# Editing a minibinder against an IrrE N-terminal-like domain-containing protein

The target is an IrrE N-terminal-like domain-containing protein from Solobacterium.

Target sequence: MEMFQYKKYFDEYCEENKLSLSLSYTMPCGYETAYGTFDLNLQTIFINKNLLKDKEEFEQAFYLFHELRHAVQYINPQSFNDIINESLSYIIMYDGTCYKQVGDKYYKYKINGDEEFLKNLYVSQPYEMDANEYAYKKVSELMGFSKELEQLYHSWIPKRRISNETYRLIYKEIDKGINE

Starting binder: GAIELTLEELLYDFLEYRVASGKKKPLKFKGLEKYDEEFKKVTEMAKKNPRKAAKMMLKVLNKLTKDQREYVVIYVFQFILAFFKDVFRRKDQ

This is the structural model for those sequences.
């Protein structure tokens, strides 16, 4: 089975988008069961080649472009609409915890819910929806549309999306504890 | 609403997440090799008593210049955000 050419697509993407990023196949600690992640501090895309080696090329490409989109979200915020940029300041983790930096102060907020609710809350976030939609479109452009690609995309977005207006209400609630 | 964290509380959360991640290597920071032994002791204590480890780490940070402390605090915060951010997981796990 041919290995997917991560380095080729990564290098082409970074050159085309003027990005100064690294690619690593050694997952950060705690991410051993994850397919990929982006680390802003290290400016590094991490891809778990061992977990992905038996996946189809379109699936491996999907995860790569999803993480690359996150890098662009942080590096070129002027290319994204207001709700996507706002959501990057209020990232809600899988456990419902939100950390936010305002100036030199750090804040914490906890959203309570069951596992299903919290997973839905995570995948509905505007920045996450953007990355999944981008990955779907980019892989479609490179490799063509297929039912299998569509099914992959739908597996990573919520069945019942939480609206952008709901996130704005959540952000207002978080901000109640933040006085500048 | 959100609650402001003290530096000690931020360090506590960081150490809790770092232990939960399974990271076993000693905590190290580029340019701060002078403090490697102290950070190693923090790493070891975090497995036993994360509250005490946070206090120990705060004492180390108080020995740093303002710029060095800011570097560590930014790293700590970025680690917390990156630890849970955008993790694709196998659905059957």
């Amino acid at each position: 089975m041919e290995m997917f050419q991560y380095k080729k697509y990564f290098d082409e993407y970074c050159e085309e988008n003027k990005l100064s990023l690294s690619l690593s196949y050694t997952m950060p600690c705690g991410y051993e069961t994850a397919y990929g992640t982006f680390d802003l501090n290290l400016q590094t895309i991490f891809i778990n080649k061992n977990l992905l080696k038996d996946k189809e090329e379109f699936e491996q490409a999907f995860y790569l472009f999803h993480e690359l989109r996150h890098a662009v979200q942080y590096i070129n915020p002027q290319s994204f609409n207001d709700i996507i940029n706002e959501s990057l300041s209020y990232i809600i983790m899988y456990d419902g915890t939100c950390y936010k930096q305002v100036g030199d102060k750090y804040y914490k907020y906890k959203i309570n819910g069951d596992e299903e609710f919290l997973k839905n809350l995570y995948v509905s976030q505007p920045y996450e929806m953007d990355a999944n939609e981008y990955a779907y479109k980019k892989v479609s452009e490179l490799m063509g549309f297929s039912k299998e690609l569509e099914q992959l995309y739908h597996s990573w977005i919520p069945k019942r999306r939480i609206s952008n207006e709901t996130y704005r209400l959540i952000y207002k609630e978080i901000d109640k504890g933040i006085n500048e | 609403g959100a609650i402001e964290l003290t530096l000690e509380e931020l360090l506590y959360d960081f150490l809790e997440y770092r232990v939960a991640s399974g990271k076993k290597k000693p905590l190290k920071f580029k340019g701060l090799e002078k403090y490697d032994e102290e950070f190693k002791k923090v790493t070891e204590m975090a497995k036993k008593n994360p509250r005490k480890a946070a206090k120990m780490m705060l004492k180390v940070l108080n020995k740093l210049t303002k710029d060095q402390r800011e570097y560590v605090v930014i790293y700590v915060f970025q680690f917390i955000l990156a630890f849970f951010k955008d993790v694709f997981r196998r659905k059957d796990q």

All structures and binding effects here, however plausible, are computed rather than measured.

## Mutant 1: F77H

Binder Phe77, in helix 4, rests against target Tyr99, Lys100, Gln101 and Tyr106. True or false: relative to the starting design, our first template, F77H would favor binding.

Result: False; it is predicted to disfavor binding strongly. No reliable binding pose emerges. The smaller, more polar histidine probably suits this tyrosine-lined patch poorly.

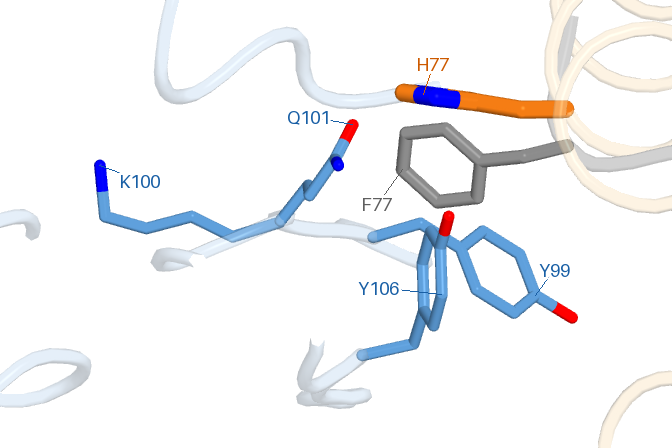
F77H laid onto the template's pose near target Tyr99 and Tyr106, with the old side chain gray, the new one orange and target residues blue. These views use one predicted model apiece and draw its polar contacts as dashes; the text goes by what most predictions agree on, which may be fewer bonds.

## Mutant 2: D92F

Binder Asp92, at the end of helix 4, has no lasting target contact. Is it correct to say that D92F outperforms the template?

Result: Incorrect; predicted performance is on par, so the template stays. Phe92 reaches target Tyr94 and Lys119, but the pose shifts and the binder's N-terminus loses hydrogen bonds to target Glu173 and Ile174. Gains and losses may cancel.

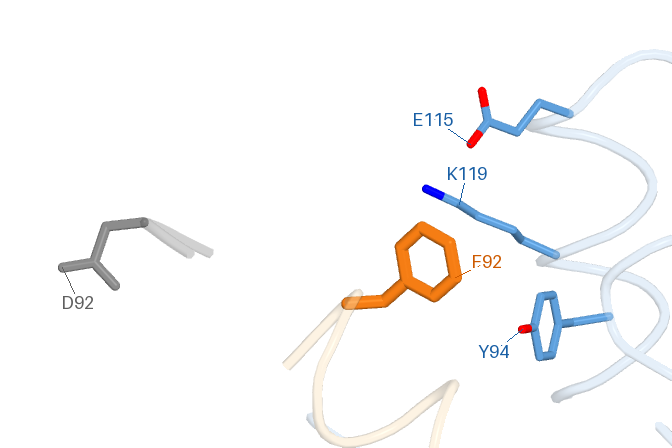
D92F near target Tyr94, Glu115 and Lys119, with the old binder laid onto the new pose.

## Mutant 3: A2Y

Binder Ala2, in the N-terminal loop, touches target Ile174 and Ile178 and shares a backbone hydrogen bond with Ile174. Is A2Y harmful or helpful?

Result: Very harmful, by prediction. The binder cannot be placed with confidence, perhaps because tyrosine is too bulky to fit against this target helix.

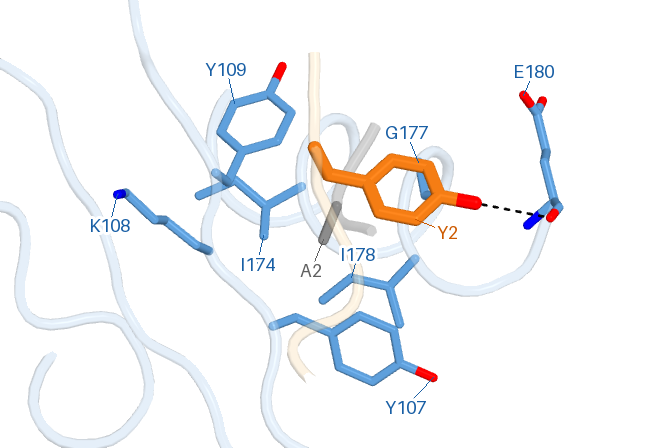
A2Y near target Tyr109, Ile174 and Ile178.

## Mutant 4: E4Q

Binder Glu4, in the same loop, lies against target Lys105 and Tyr107. Would E4Q strengthen the binder's grip?

Result: No, predicted binding stays roughly where it was. Glutamine keeps both contacts, suggesting that the negative charge matters little.

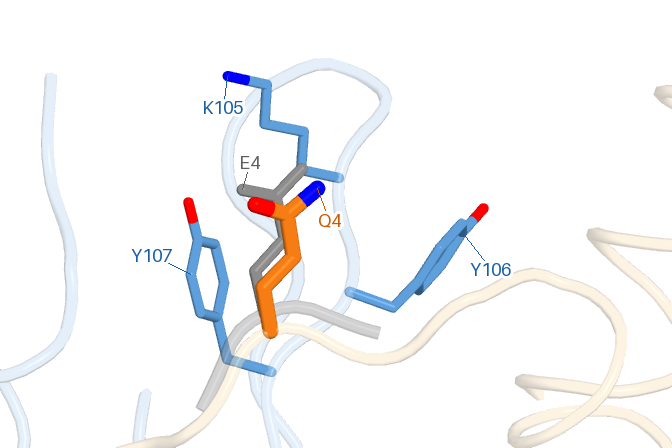
E4Q beside target Lys105, Tyr106 and Tyr107.

## Mutant 5: F83Y

Binder Phe83, in helix 4, hydrogen-bonds through its backbone to target Tyr31. What does F83Y do to the interaction?

Result: It greatly loosens the predicted interaction, leaving no dependable pose. The added hydroxyl may be hard to accommodate in this template, though a backbone contact does not explain the loss.

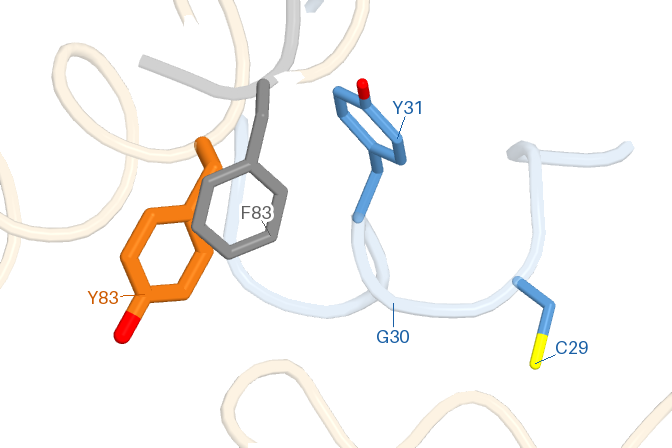
F83Y near target Cys29, Gly30 and Tyr31.

## Mutant 6: L5Y and F77I

Binder Leu5, in the N-terminal loop, touches target Tyr99, Tyr106 and Lys108 and pairs its backbone with Tyr106. Binder Phe77 meets the same two tyrosines. Might this double mutant bind more poorly?

Result: Yes, far poorer binding is expected. No convincing pose is found. Either the larger Tyr5 or the branched, non-aromatic Ile77 could disturb the shared patch; their effects cannot be separated.

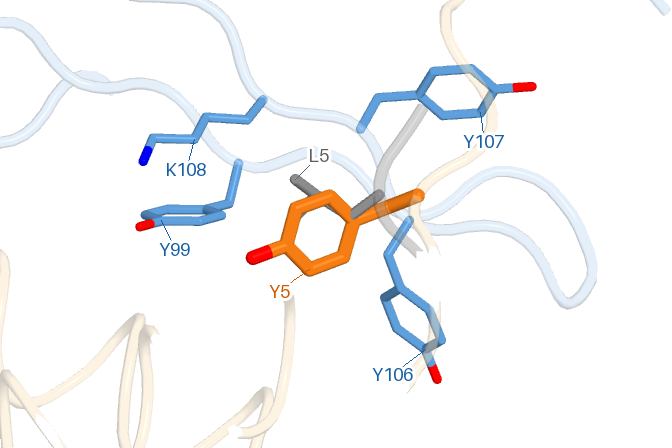
L5Y laid onto the template's pose near target Tyr99, Tyr106 and Lys108.

## Mutant 7: L81R and D92F

In helix 4, binder Leu81 touches target Met93, while binder Asp92 has no steady partner. True or false: L81R with D92F would favor binding.

Result: True, by prediction, and both edits enter the template. The pose shifts. Arg81 lies along target Ile91 and hydrogen-bonds to target Tyr127 and the Leu88 backbone, while Phe92 meets target Tyr94 and Lys119. Since D92F alone changes little, arginine's long reach and hydrogen-bonding tip probably drive the gain, possibly helped by Phe92.

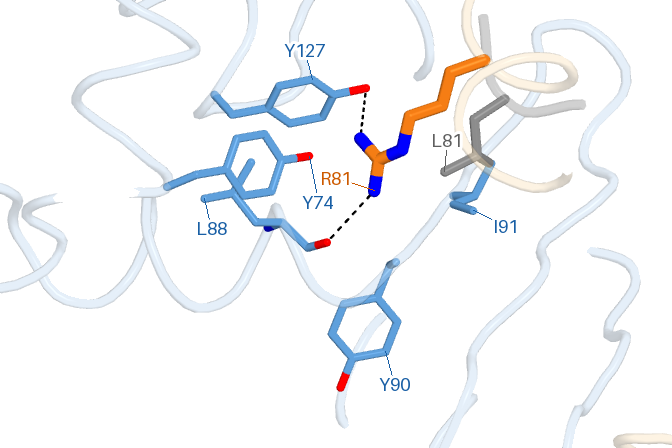
L81R near target Leu88, Ile91 and Tyr127, with the old binder laid onto the new pose.

## Mutant 8: Q78F

In the new template, binder Gln78 in helix 4 hydrogen-bonds through its backbone to target Tyr31. Is it correct to say that Q78F outperforms the template?

Result: Incorrect; modelled binding is on par. Phe78 keeps that bond and touches target Asp39, a charged neighbor that probably offers a nonpolar ring little.

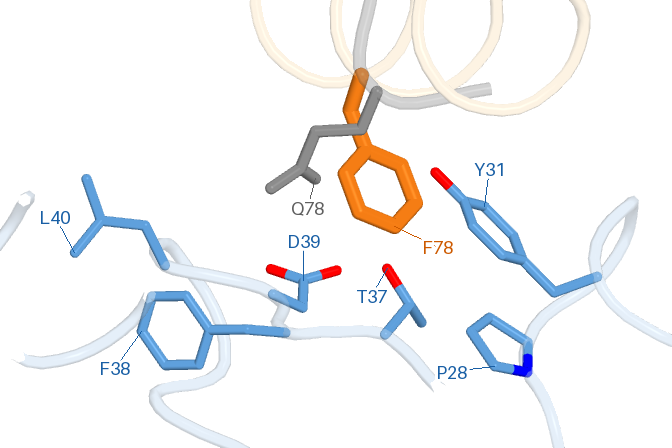
Q78F near target Tyr31, Asp39 and Leu40.

## Mutant 9: F79N

Binder Phe79, in helix 4, covers target Gly30, and its backbone hydrogen-bonds to target Tyr31. Is F79N harmful or helpful?

Result: Harmful, the prediction suggests. Asn79 touches Tyr31 but loses both original interactions, and binder Lys23 no longer leans on target Glu32. A small amide probably cannot replace a broad ring against glycine's exposed backbone.

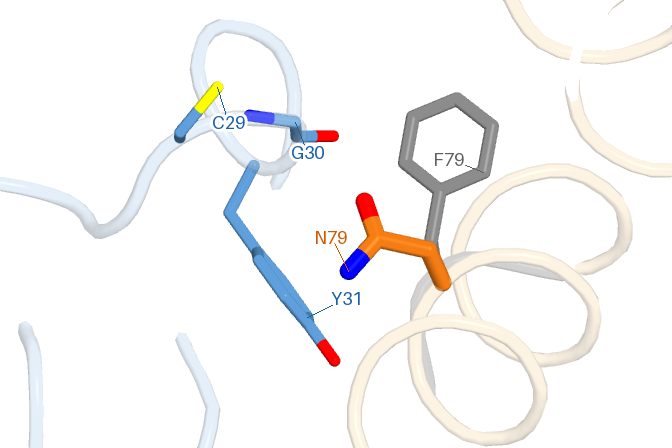
F79N beside target Cys29, Gly30 and Tyr31.

## Mutant 10: I3V and K85N

Binder Ile3, in the N-terminal loop, pairs backbones with target Lys108. Binder Lys85, in helix 4, forms a salt bridge with target Glu128 and hydrogen-bonds to target His66 and, through its backbone, Tyr122. Would these edits strengthen the grip?

Result: No, the computed grip is about the same. Both backbone bonds survive, as might be expected of bonds that need no side chain. Asn85 loses His66 and Glu128, suggesting that those contacts bring little net benefit.

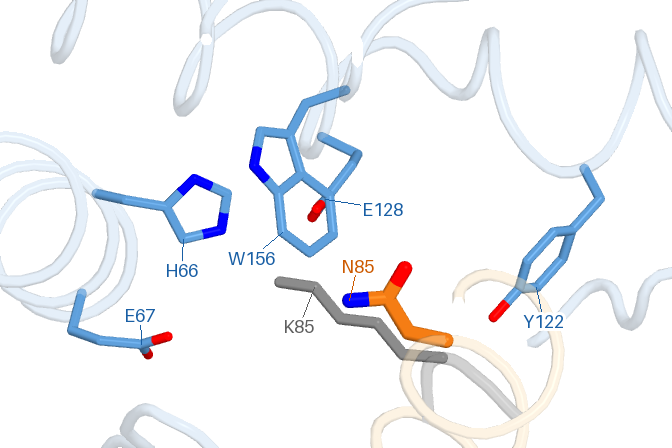
K85N near target His66, Tyr122 and Glu128.

## Mutant 11: E4M

Binder Glu4 now rests on target Tyr107 alone. What does E4M do to the interaction?

Result: Nothing notable; the predicted interaction holds. Met4 touches target Lys105 and Tyr107. Charged, polar and nonpolar side chains fare alike here, perhaps because all three are long and flexible.

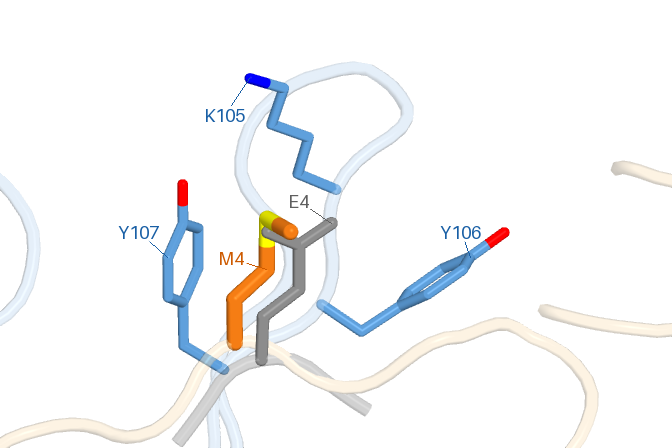
E4M beside target Lys105, Tyr106 and Tyr107.

## Mutant 12: F84S

Binder Phe84, in helix 4, sits against target Met93 and Tyr94. Might F84S be expected to bind more poorly?

Result: No; it is predicted to bind far better and becomes the template. Ser84 still touches Met93 and hydrogen-bonds to the Tyr94 backbone. The binder's N-terminus also regains its bonds to target Glu173 and Ile174. Trading the ring for a small hydroxyl may relieve crowding while satisfying a backbone polar group.

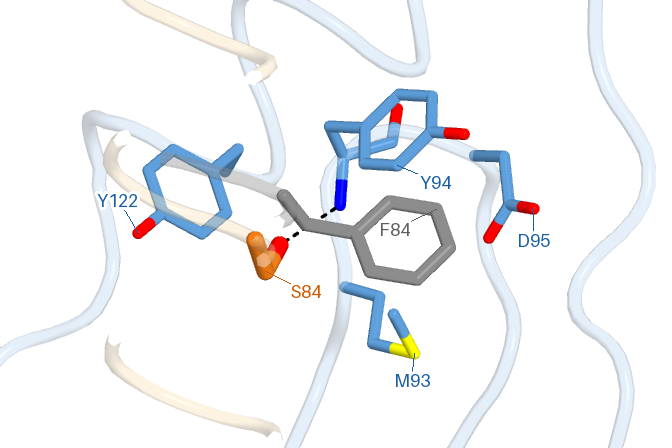
F84S beside target Met93, Tyr94 and Asp95.

## Mutant 13: A2V and F83Y

Binder Ala2 again contacts target Ile174 and Ile178, while binder Phe83 now lies against target Met93. Is it correct to say that this pair of edits outperforms the template?

Result: Incorrect; predicted performance is on par. Val2 adds contacts with target Tyr107, Tyr109 and Gly177 but loses its backbone bond to Ile174. Tyr83 stays on Met93. F83Y, so damaging in mutant 5, may be tolerated because its surroundings have changed, although compensation by Val2 is also possible.

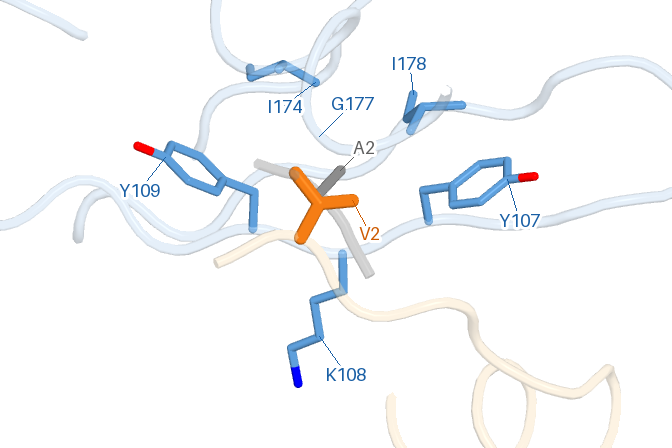
A2V near target Tyr107, Tyr109, Ile174 and Ile178.

## Mutant 14: V87A

Binder Val87, in helix 4, touches target Tyr94. Is V87A harmful or helpful?

Result: Neither, by prediction. Alanine still reaches Tyr94. Binder Lys91 gains contact with that ring and a salt bridge to target Glu115, perhaps offsetting the lost bulk.

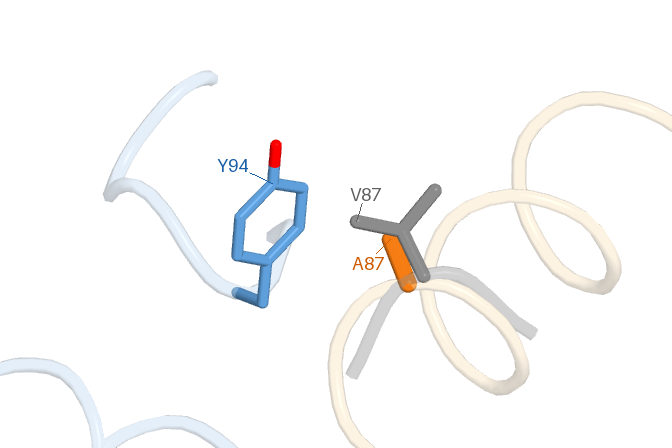
V87A beside target Tyr94.

## Mutant 15: R18L and K23S

Binder Arg18, in helix 1, only grazes target Cys29 and Gly30. Binder Lys23, in the following loop, touches Gly30 and forms a salt bridge with target Glu32. Would these edits strengthen the grip?

Result: Yes, predicted binding strengthens, and both join the template. Leu18 and Ser23 settle against Cys29, and Ser23 hydrogen-bonds to Glu32 and the Gly30 backbone. Binder Lys25 also gains a bond to the backbone of target Met27. Shorter side chains may let this target loop nestle closer, but neither edit can be credited alone.

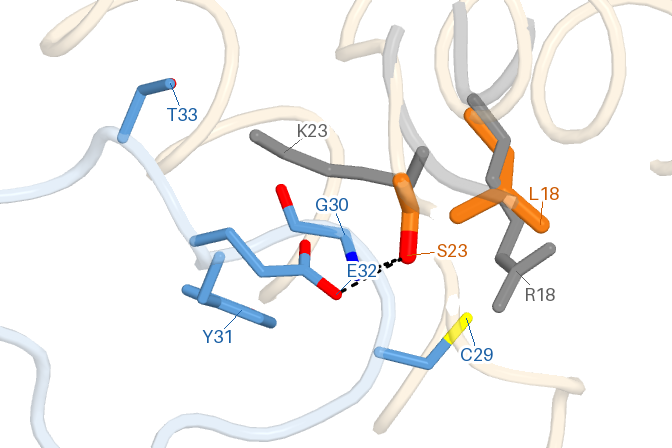
K23S and R18L beside target Cys29, Gly30 and Glu32.

## Mutant 16: L5K and Y75G

Binder Leu5 contacts target Tyr99, Tyr106 and Lys108. Binder Tyr75, in helix 4, hydrogen-bonds to the backbone of target Cys29. Might this mutant bind more poorly?

Result: No; similar binding is expected. Lys5 keeps the backbone bond to Tyr106 and the Lys108 contact but no longer rests on the tyrosines. Gly75 loses the Cys29 bond and merely brushes target Tyr31 and Asn41. The contacts do not explain why these losses cost so little.

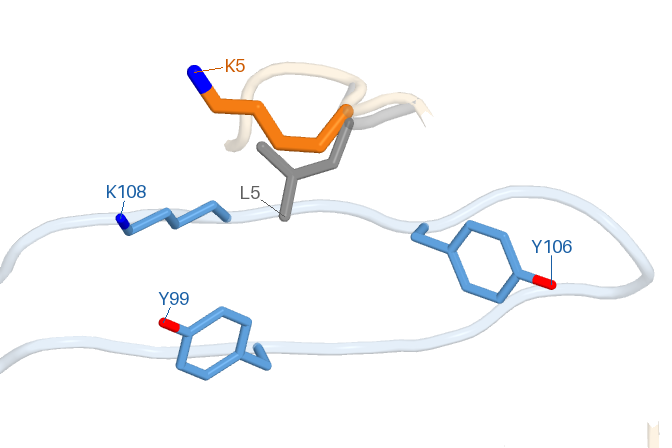
L5K near target Tyr99, Tyr106 and Lys108.

## The best design

Mutant 15 is the overall best. It carries R18L, K23S, L81R, F84S and D92F, and its predicted binding is far better than the starting design's.

Final sequence: GAIELTLEELLYDFLEYLVASGSKKPLKFKGLEKYDEEFKKVTEMAKKNPRKAAKMMLKVLNKLTKDQREYVVIYVFQFIRAFSKDVFRRKFQ

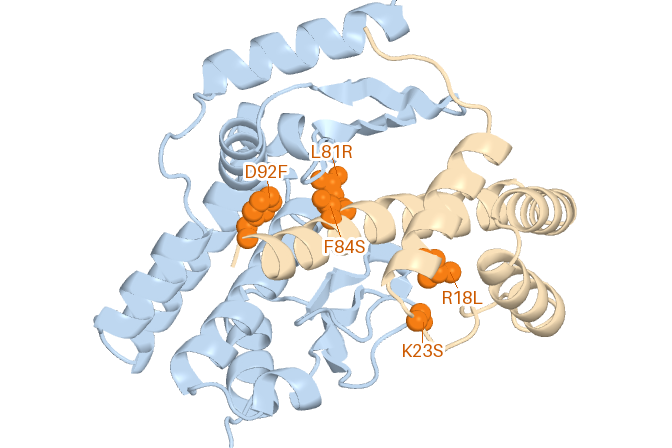
The final complex, with the target pale blue, the binder pale orange and side chains that differ from the start as orange spheres.

## What this target wants from a binder

The predictions favor an interface carried largely by helix 4. They support phenylalanine at binder position 77 against target Tyr99 and Tyr106, and at 79 against target Gly30. Polar residues do well where they reach the target's backbone: a long arginine at 81 for target Leu88, and a small serine at 84 for target Tyr94.

Outside that helix, the predictions favor binder Leu18 together with Ser23 along target Cys29 to Glu32. The binder's N-terminal loop attaches through backbone bonds and appears to need a small residue at position 2. Binder positions 4, 78, 87 and 92 tolerate the single edits tried.

The predictions advise against tyrosine at binder position 2, histidine at 77, asparagine at 79, and L5Y combined with F77I. Tyrosine at 83 calls for caution, since its computed effect depends on the rest of the binder.